# A nanobody against a Rhodobacterales GYD domain protein

The surface covered here consists of a helix, a neighbouring strand and the loop between them, on a GYD domain-containing protein from Rhodobacterales. The binder is a 121-residue nanobody. All structures and outcomes are computed predictions, and nothing is measured experimentally.

Target sequence: MTLQLLCSFTATDDGWQAAYDQSAETRAQAGLTQLQLWRAADEPGTVWALYGVNDRAKAQGWLDGAAQLSGGRVASASFLTTL

Starting nanobody: QVQLVESGGGSVQAGGSLRLSCAASGVIDRILEMGWFRQAPGKQREFVAAINSRGGTTYYADSVKGRFTITRDNAKNTMYLQMDSLKPEDTAVYYCNAYVRTSRNRYESYWGQGTQVTVSS

Modelled complex:
Amino acid sequence: MTLQLLCSFTATDDGWQAAYDQSAETRAQAGLTQLQLWRAADEPGTVWALYGVNDRAKAQGWLDGAAQLSGGRVASASFLTTL
Amino acid sequence: QVQLVESGGGSVQAGGSLRLSCAASGVIDRILEMGWFRQAPGKQREFVAAINSRGGTTYYADSVKGRFTITRDNAKNTMYLQMDSLKPEDTAVYYCNAYVRTSRNRYESYWGQGTQVTVSS
């Protein structure tokens, strides 16, 4: 598995983490495996996540709708491969 | 750059109906999903309903299923929320939201300024 997805979220409300955790099954159904989750050190309210991608089309579908509904507001997304 | 203008809020008695509208303008061809969120005093903003631009799939919070209906008129770039069987717990400021892909790797959410819905017993 070499395809990965790097996302950032606007996560300024207190309930973001709980909503994010509750959406784990929706991410799994989109073929995403969480590899990392970070808070931006210099940008309060920004969270970064790195996912392994099993299915690019499902991951794109998640970005286009369901990601917003499951607790985060996606600000950026990049599909990445290892050099 | 999307502008959203809500209308249709107001006061009604429990059991009544209201219809909210949200007109979208600006760079609207990249809107992926539109929706409604609400915030009651002292509570966090919560999801109410959304409609996806691809295929028109709709989603509802459990608390409003069967009572609220979201629709979109693509010719007018306007989303509607029909609210039936209103309850006092539906009292909140309702916000229109647009989820937009601004470039290949960038997404933004745009919000209206909100419209008050008050349901009295």

Numbering is sequential along each chain rather than by an antibody scheme. Each mutant is built on the best design so far and compared with it, and all mutations are in the binder.

## 1. Asn105Asp/Ser109Met

In CDR3, Asn105 shares a backbone hydrogen bond with target Ala77, while Ser109 grazes target Gln68 and Arg73. The mutant ranks far worse and is dropped. It has no reliable pose, so neither the added charge nor the longer side chain can be singled out.

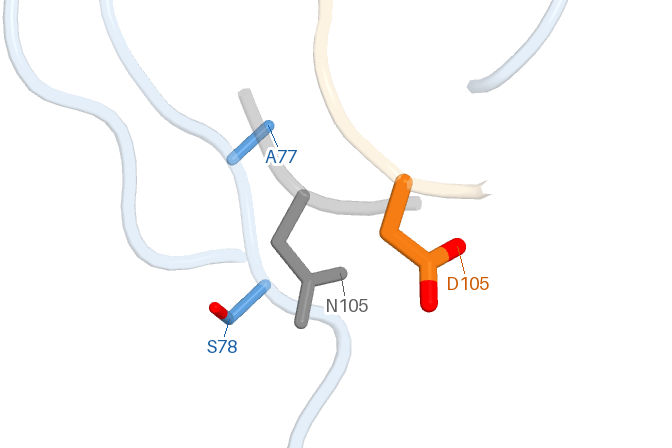
Asn105Asp is overlaid on the earlier pose near target Ala77 and Ser78, with the old side chain gray, the new one orange and the target blue. Only one of the repeated predictions is pictured each time, with dashes for its possible hydrogen bonds; the discussion ignores those that don't recur across predictions.

## 2. Tyr107Glu/Ser109Glu

Tyr107 hydrogen-bonds to target Gln60, rests against target Leu63 and Val74 to Ser76, and pairs its backbone with target Ala75. Ser109 makes only slight contact. Predicted affinity is lower, and the starting design stays. No dependable pose emerges, though a carboxylate would plausibly be a poor substitute for a ring on this partly nonpolar patch.

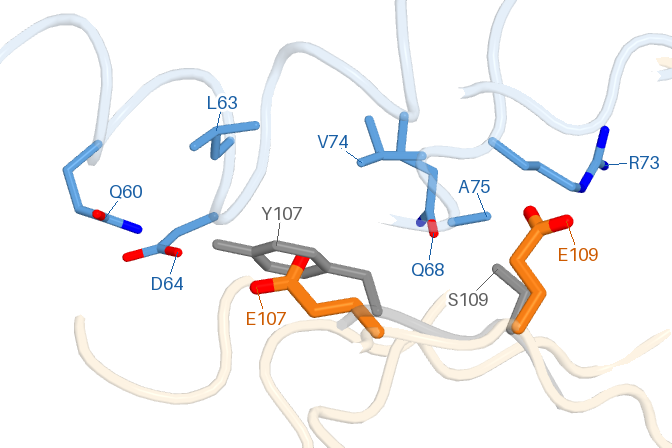
Tyr107Glu/Ser109Glu is overlaid on the earlier pose near target Gln60, Leu63, Arg73 and Ala75.

## 3. Tyr59Trp/Arg106Ser

Tyr59 in CDR2 leans on target Leu69, and Arg106 in CDR3 on target Ser76. This pair ranks worse and is set aside. With its placement uncertain, the contacts cannot distinguish the larger ring from the shortened side chain as a cause.

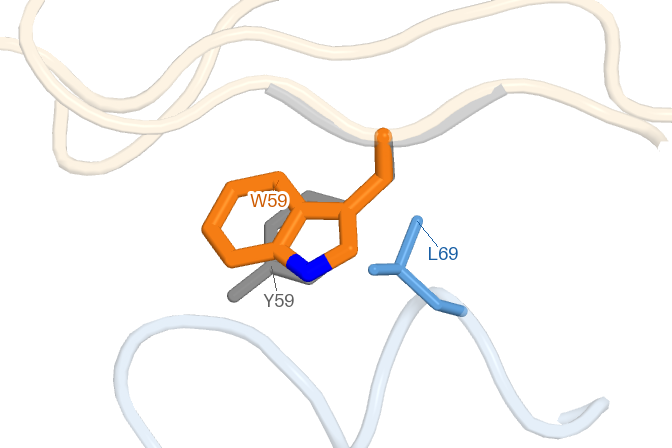
Tyr59Trp is overlaid on the earlier pose beside target Leu69.

## 4. Arg104Thr

Arg104 in CDR3 has no persistent contact with the target. The mutant ranks better and becomes the best design so far. Thr104 has no lasting contact either, although framework Gln44 now touches target Asp14. Removing a positive charge in the vicinity of target Arg56 might help, but the contacts do not establish why the design improves.

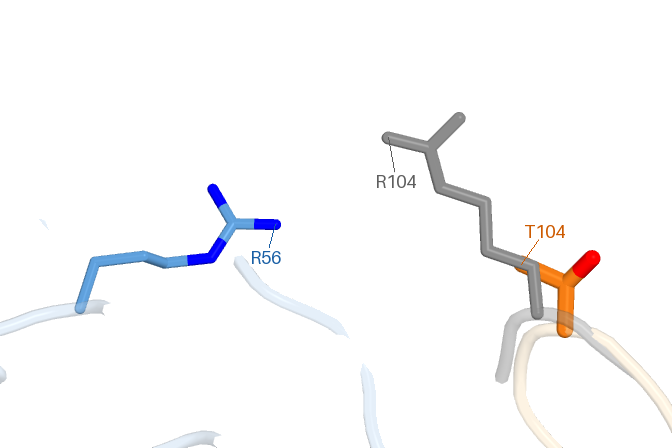
Arg104Thr is shown with target Arg56.

## 5. Glu108His/Ser109Arg

Glu108 has no consistent partner, and Ser109 now lies against target Arg73. Predicted affinity is far higher, and both mutations are carried forward.

Arg109 hydrogen-bonds to the backbone of target Gly72 and Val74, and its own backbone pairs with target Ala75. His108 only brushes target Ala75 and Ser76. The binder also shifts: Tyr99 reaches target Val74, Thr104 forms a backbone hydrogen bond to target Arg56, and Arg45 forms one to target Thr12. Gln44 leaves target Asp14, Phe47 leaves target Leu69, and Asn105 gives up target Ala77.

CDR3 appears to have slid two residues along the target strand. Arginine can donate several hydrogen bonds to backbone carbonyls, which may anchor this register, but this mutant alone cannot divide the credit.

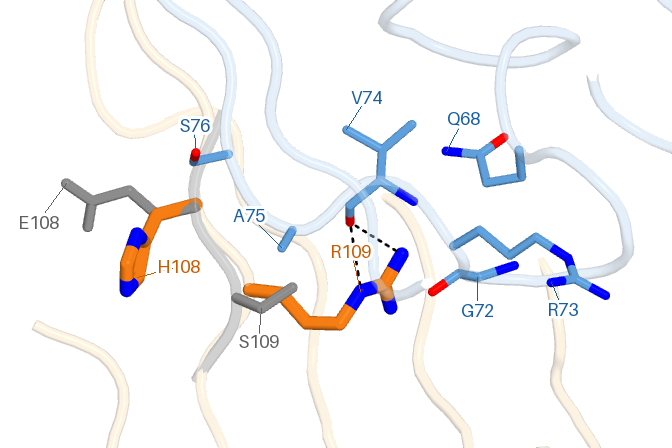
Glu108His/Ser109Arg is shown near target Gly72 to Ser76, with the old binder overlaid on the new pose.

## 6. Tyr99His/Thr104Ile

Tyr99 in CDR3 hydrogen-bonds to the backbone of target Leu63 and contacts target Gln68 and Val74. Thr104 bonds through its backbone to target Arg56. The pair ranks far worse and is discarded. The pose is unresolved; histidine may be too short to replace the tyrosine hydroxyl, though Ile104 could also contribute.

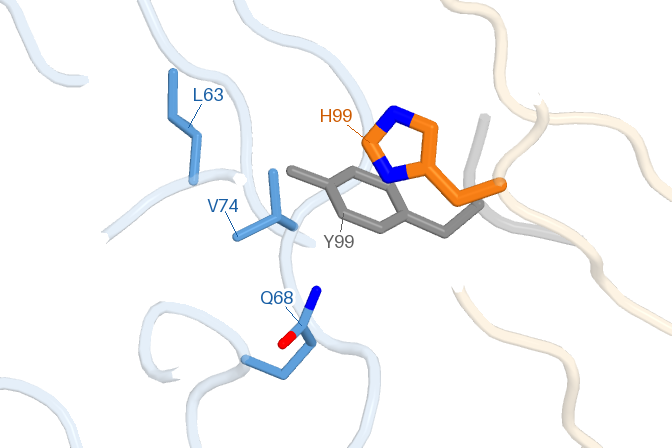
Tyr99His is overlaid on the earlier pose among target Leu63, Gln68 and Val74.

## 7. Arg109Ala

Arg109 holds the backbone of target Gly72, Val74 and Ala75. With alanine here, predicted affinity is far lower, so arginine stays.

Ala109 merely rests on target Arg73, and the binder moves. Glu33, Phe37 and Phe47 settle against target Leu69, while the contacts gained by Arg45, Tyr99 and Thr104 in mutant 5 disappear. Because His108 is still present, this isolates the arginine side chain as important, probably for holding the shifted pose.

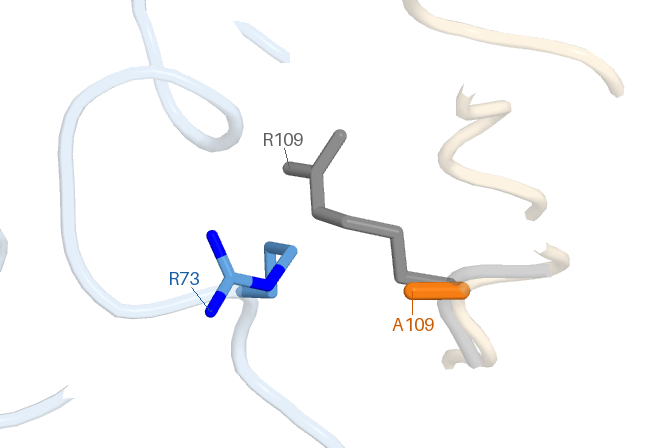
Arg109Ala is shown beside target Arg73, with the old binder overlaid on the new pose.

## 8. Arg54Leu/Tyr107Arg

Arg54 in CDR2 forms a salt bridge with target Asp64. Tyr107 now hydrogen-bonds to target Gln60 and Asp64, covers target Leu63 and pairs with the backbone of target Ala77. The result ranks far worse and is not kept. No convincing pose is found, and losing either the salt bridge or the ring could be responsible.

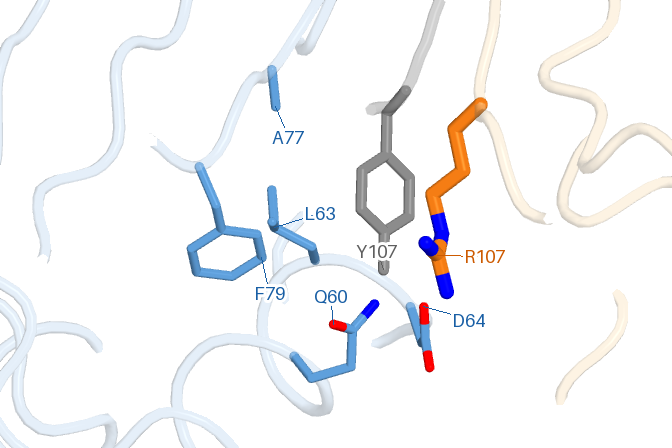
Tyr107Arg is overlaid on the earlier pose near target Gln60, Leu63, Asp64 and Ala77.

## 9. Tyr99Asp/Asn105Tyr

Tyr99 links target Leu63 and Val74. Asn105 now hydrogen-bonds to target Arg56 and pairs its backbone with target Phe79. Predicted affinity is far lower, leaving mutant 5 in place. The binder has no reliable placement. Aspartate probably lacks the reach and nonpolar surface of Tyr99, and a bulky ring at 105 may add to the cost.

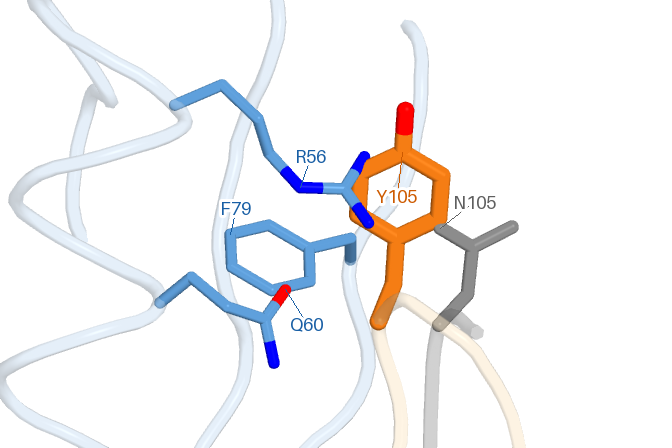
Asn105Tyr is overlaid on the earlier pose near target Arg56, Gln60 and Phe79.

## 10. Asn52Lys/Arg106Glu

Asn52 in CDR2 skims target Gly65 and Gln68, and Arg106 lightly touches target Ala77 and Ser78. This mutant ranks better and is the new best design so far. Lys52 hydrogen-bonds to the backbone of target Gly65, while Glu106 sits against target Ser78. Both turn marginal contacts into closer ones, so either could explain the gain.

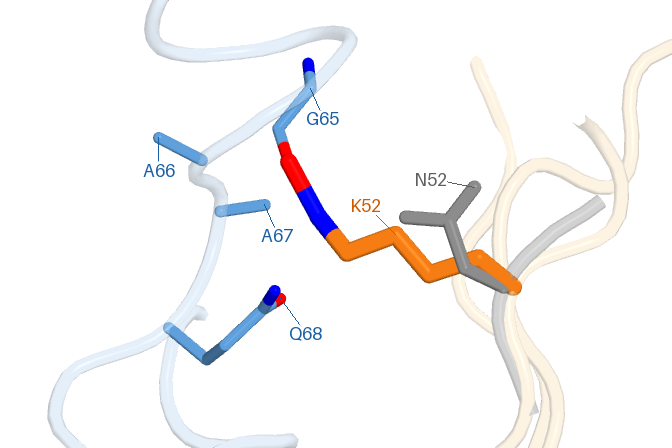
Asn52Lys is shown beside target Gly65 to Gln68.

## 11. Glu33Ala/Tyr107Gly

Glu33 in CDR1 grazes target Gln68 and Gly72, whereas Tyr107 bridges the target's helix and strand. The combination ranks far worse and is dropped. Its pose is uncertain. Glycine removes the ring and loosens the backbone, making it the likelier cause, although its effect is not isolated.

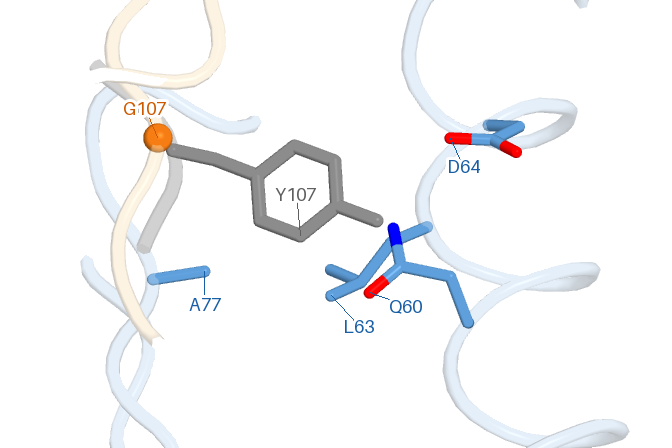
Tyr107Gly is shown with target Gln60, Leu63, Asp64 and Ala77.

## 12. Tyr107Phe/Arg109Ser

Tyr107 hydrogen-bonds to target Gln60 and Asp64, and Arg109 to the backbone of target Gly72 and Val74. Predicted affinity is far lower, and mutant 10 stands. There is no dependable pose. Given mutant 7, losing Arg109 could be enough, so this says little about the tyrosine hydroxyl.

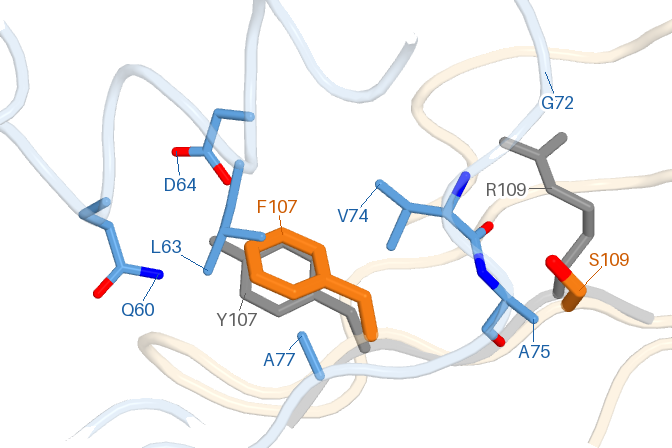
Tyr107Phe/Arg109Ser is overlaid on the earlier pose near target Gln60, Asp64, Gly72 and Val74.

## 13. Leu32Asn/Tyr99Ile

Leu32 in CDR1 lies against target Asp64. Tyr99 bonds to the backbone of target Leu63 and touches target Ala67 and Val74. This pair ranks far worse and is left behind. No clear pose results. Isoleucine is nonpolar but cannot supply the hydrogen bond, and Asn32 may carry its own penalty.

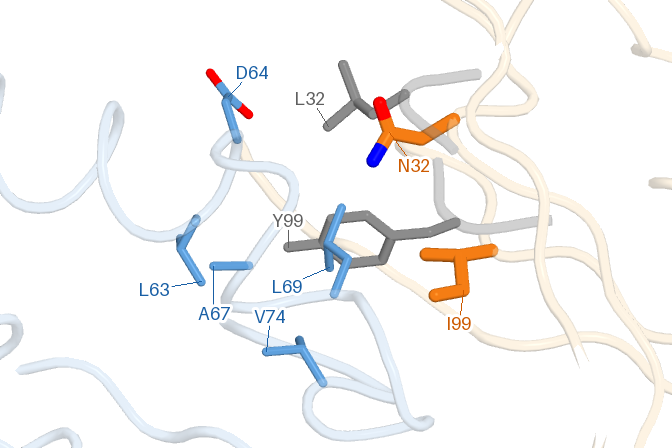
Leu32Asn/Tyr99Ile is shown near target Leu63, Asp64, Ala67 and Val74.

## 14. Leu32Phe/Tyr99Arg

Leu32 and Tyr99 begin with the same contacts, around target Leu63, Asp64, Ala67 and Val74. Here too predicted affinity is far lower, and neither mutation is kept. The placement is unreliable. Arginine can donate hydrogen bonds, but its charge may suit these nonpolar neighbours poorly; Phe32 could also crowd the helix.

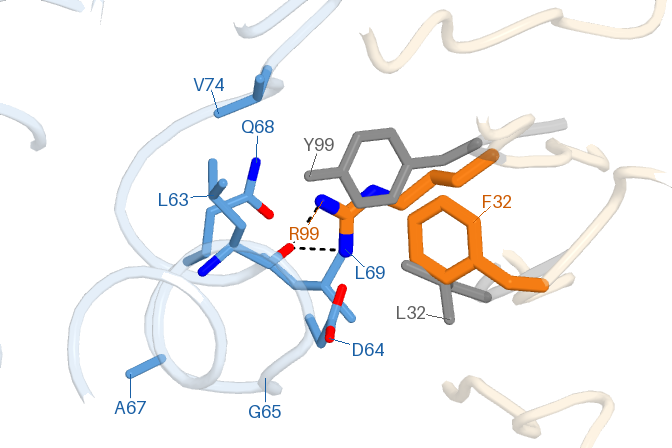
Leu32Phe/Tyr99Arg is shown near target Leu63, Asp64, Ala67 and Val74.

## 15. Tyr59Phe/Tyr107Trp

Tyr59 only just reaches target Gln68, while Tyr107 covers target Leu63 and Ala77 and bonds to target Gln60 and Asp64. The ranking is essentially unchanged, so mutant 10 remains the best design so far.

Phe59 rests on target Leu69. Trp107 keeps the hydrogen bond to target Asp64 and the backbone pairing with target Ala77, and spreads over target Gln60, Leu63 and Phe79. The site appears to accept another aromatic hydrogen-bond donor.

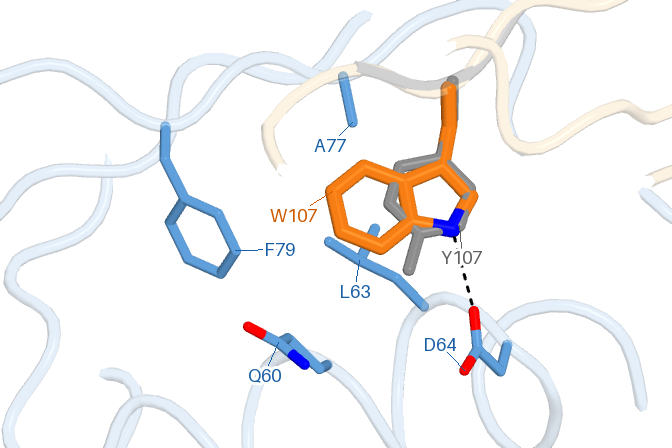
Tyr107Trp is shown among target Gln60, Leu63, Asp64, Ala77 and Phe79.

## 16. Ser53Val/Asn105Asp

Ser53 in CDR2 has no lasting target contact. Asn105 hydrogen-bonds to target Arg56 and pairs with target Phe79. Predicted affinity is higher, and both mutations are retained.

Asp105 forms a salt bridge with target Arg56 and keeps the backbone pairing, while Val53 still has no regular partner. Arg109 gains a hydrogen bond to target Gln68 but comes close to the like charge of target Arg73, and Tyr107 loses its bond to target Gln60.

The salt bridge is the likeliest benefit, though it is not isolated. Asn105Asp also appears in mutant 1, but alongside Ser109Met and from a pose in which position 105 faces target Ala77. Its value may depend on the register.

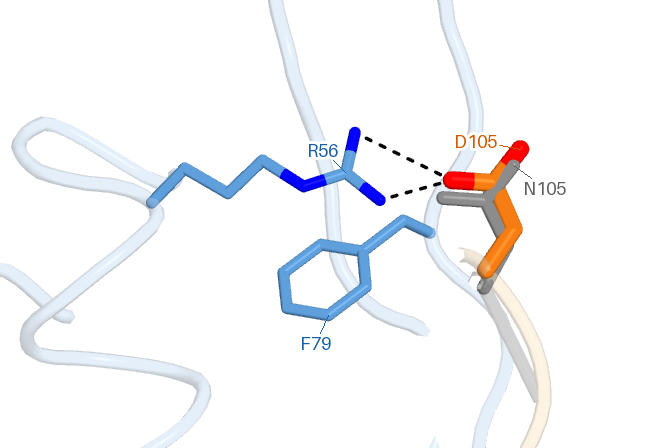
Asn105Asp is shown with target Arg56 and Phe79.

## The resulting design

Mutant 16 is the best overall, ranking far better than the start with a confidently modelled interface. It carries Asn52Lys/Ser53Val/Arg104Thr/Asn105Asp/Arg106Glu/Glu108His/Ser109Arg.

Final nanobody: QVQLVESGGGSVQAGGSLRLSCAASGVIDRILEMGWFRQAPGKQREFVAAIKVRGGTTYYADSVKGRFTITRDNAKNTMYLQMDSLKPEDTAVYYCNAYVRTSTDEYHRYWGQGTQVTVSS

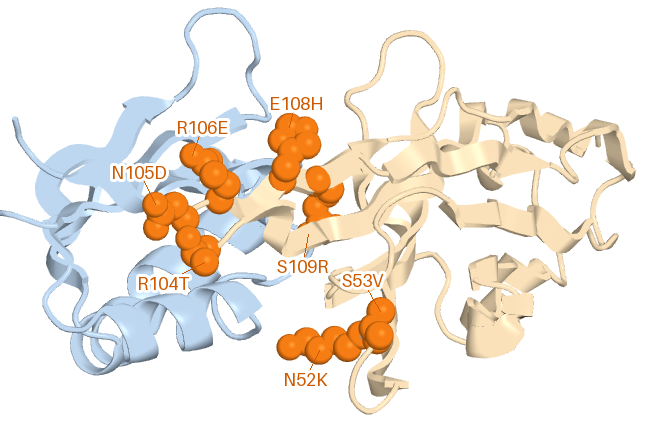
The final complex shows the target in pale blue, the binder in pale orange and the changed side chains as orange spheres.

## What this target wants

The predictions favor a CDR3 that lies along the target strand, with binder positions 105, 107 and 109 paired to the backbone of target Phe79, Ala77 and Ala75. Arginine at 109 has the most direct support, probably because its side chain reaches the target's backbone.

They also favor an aromatic hydrogen-bond donor at 107, tyrosine or tryptophan, over target Leu63 and beside target Asp64. Tyr99 is worth preserving: every replacement ranks far worse, although always with a second mutation. In this register, Asp105 complements target Arg56, Glu106 hydrogen-bonds to target Ser78, and threonine is preferred to arginine at 104. Around CDR3, binder Leu32 rests on target Asp64, Glu33 forms a salt bridge with target Arg73, and framework Phe37 and Phe47 lie against that same arginine.

The predictions argue against small residues at 109 and, less directly, against charged or non-aromatic replacements at 99 and 107.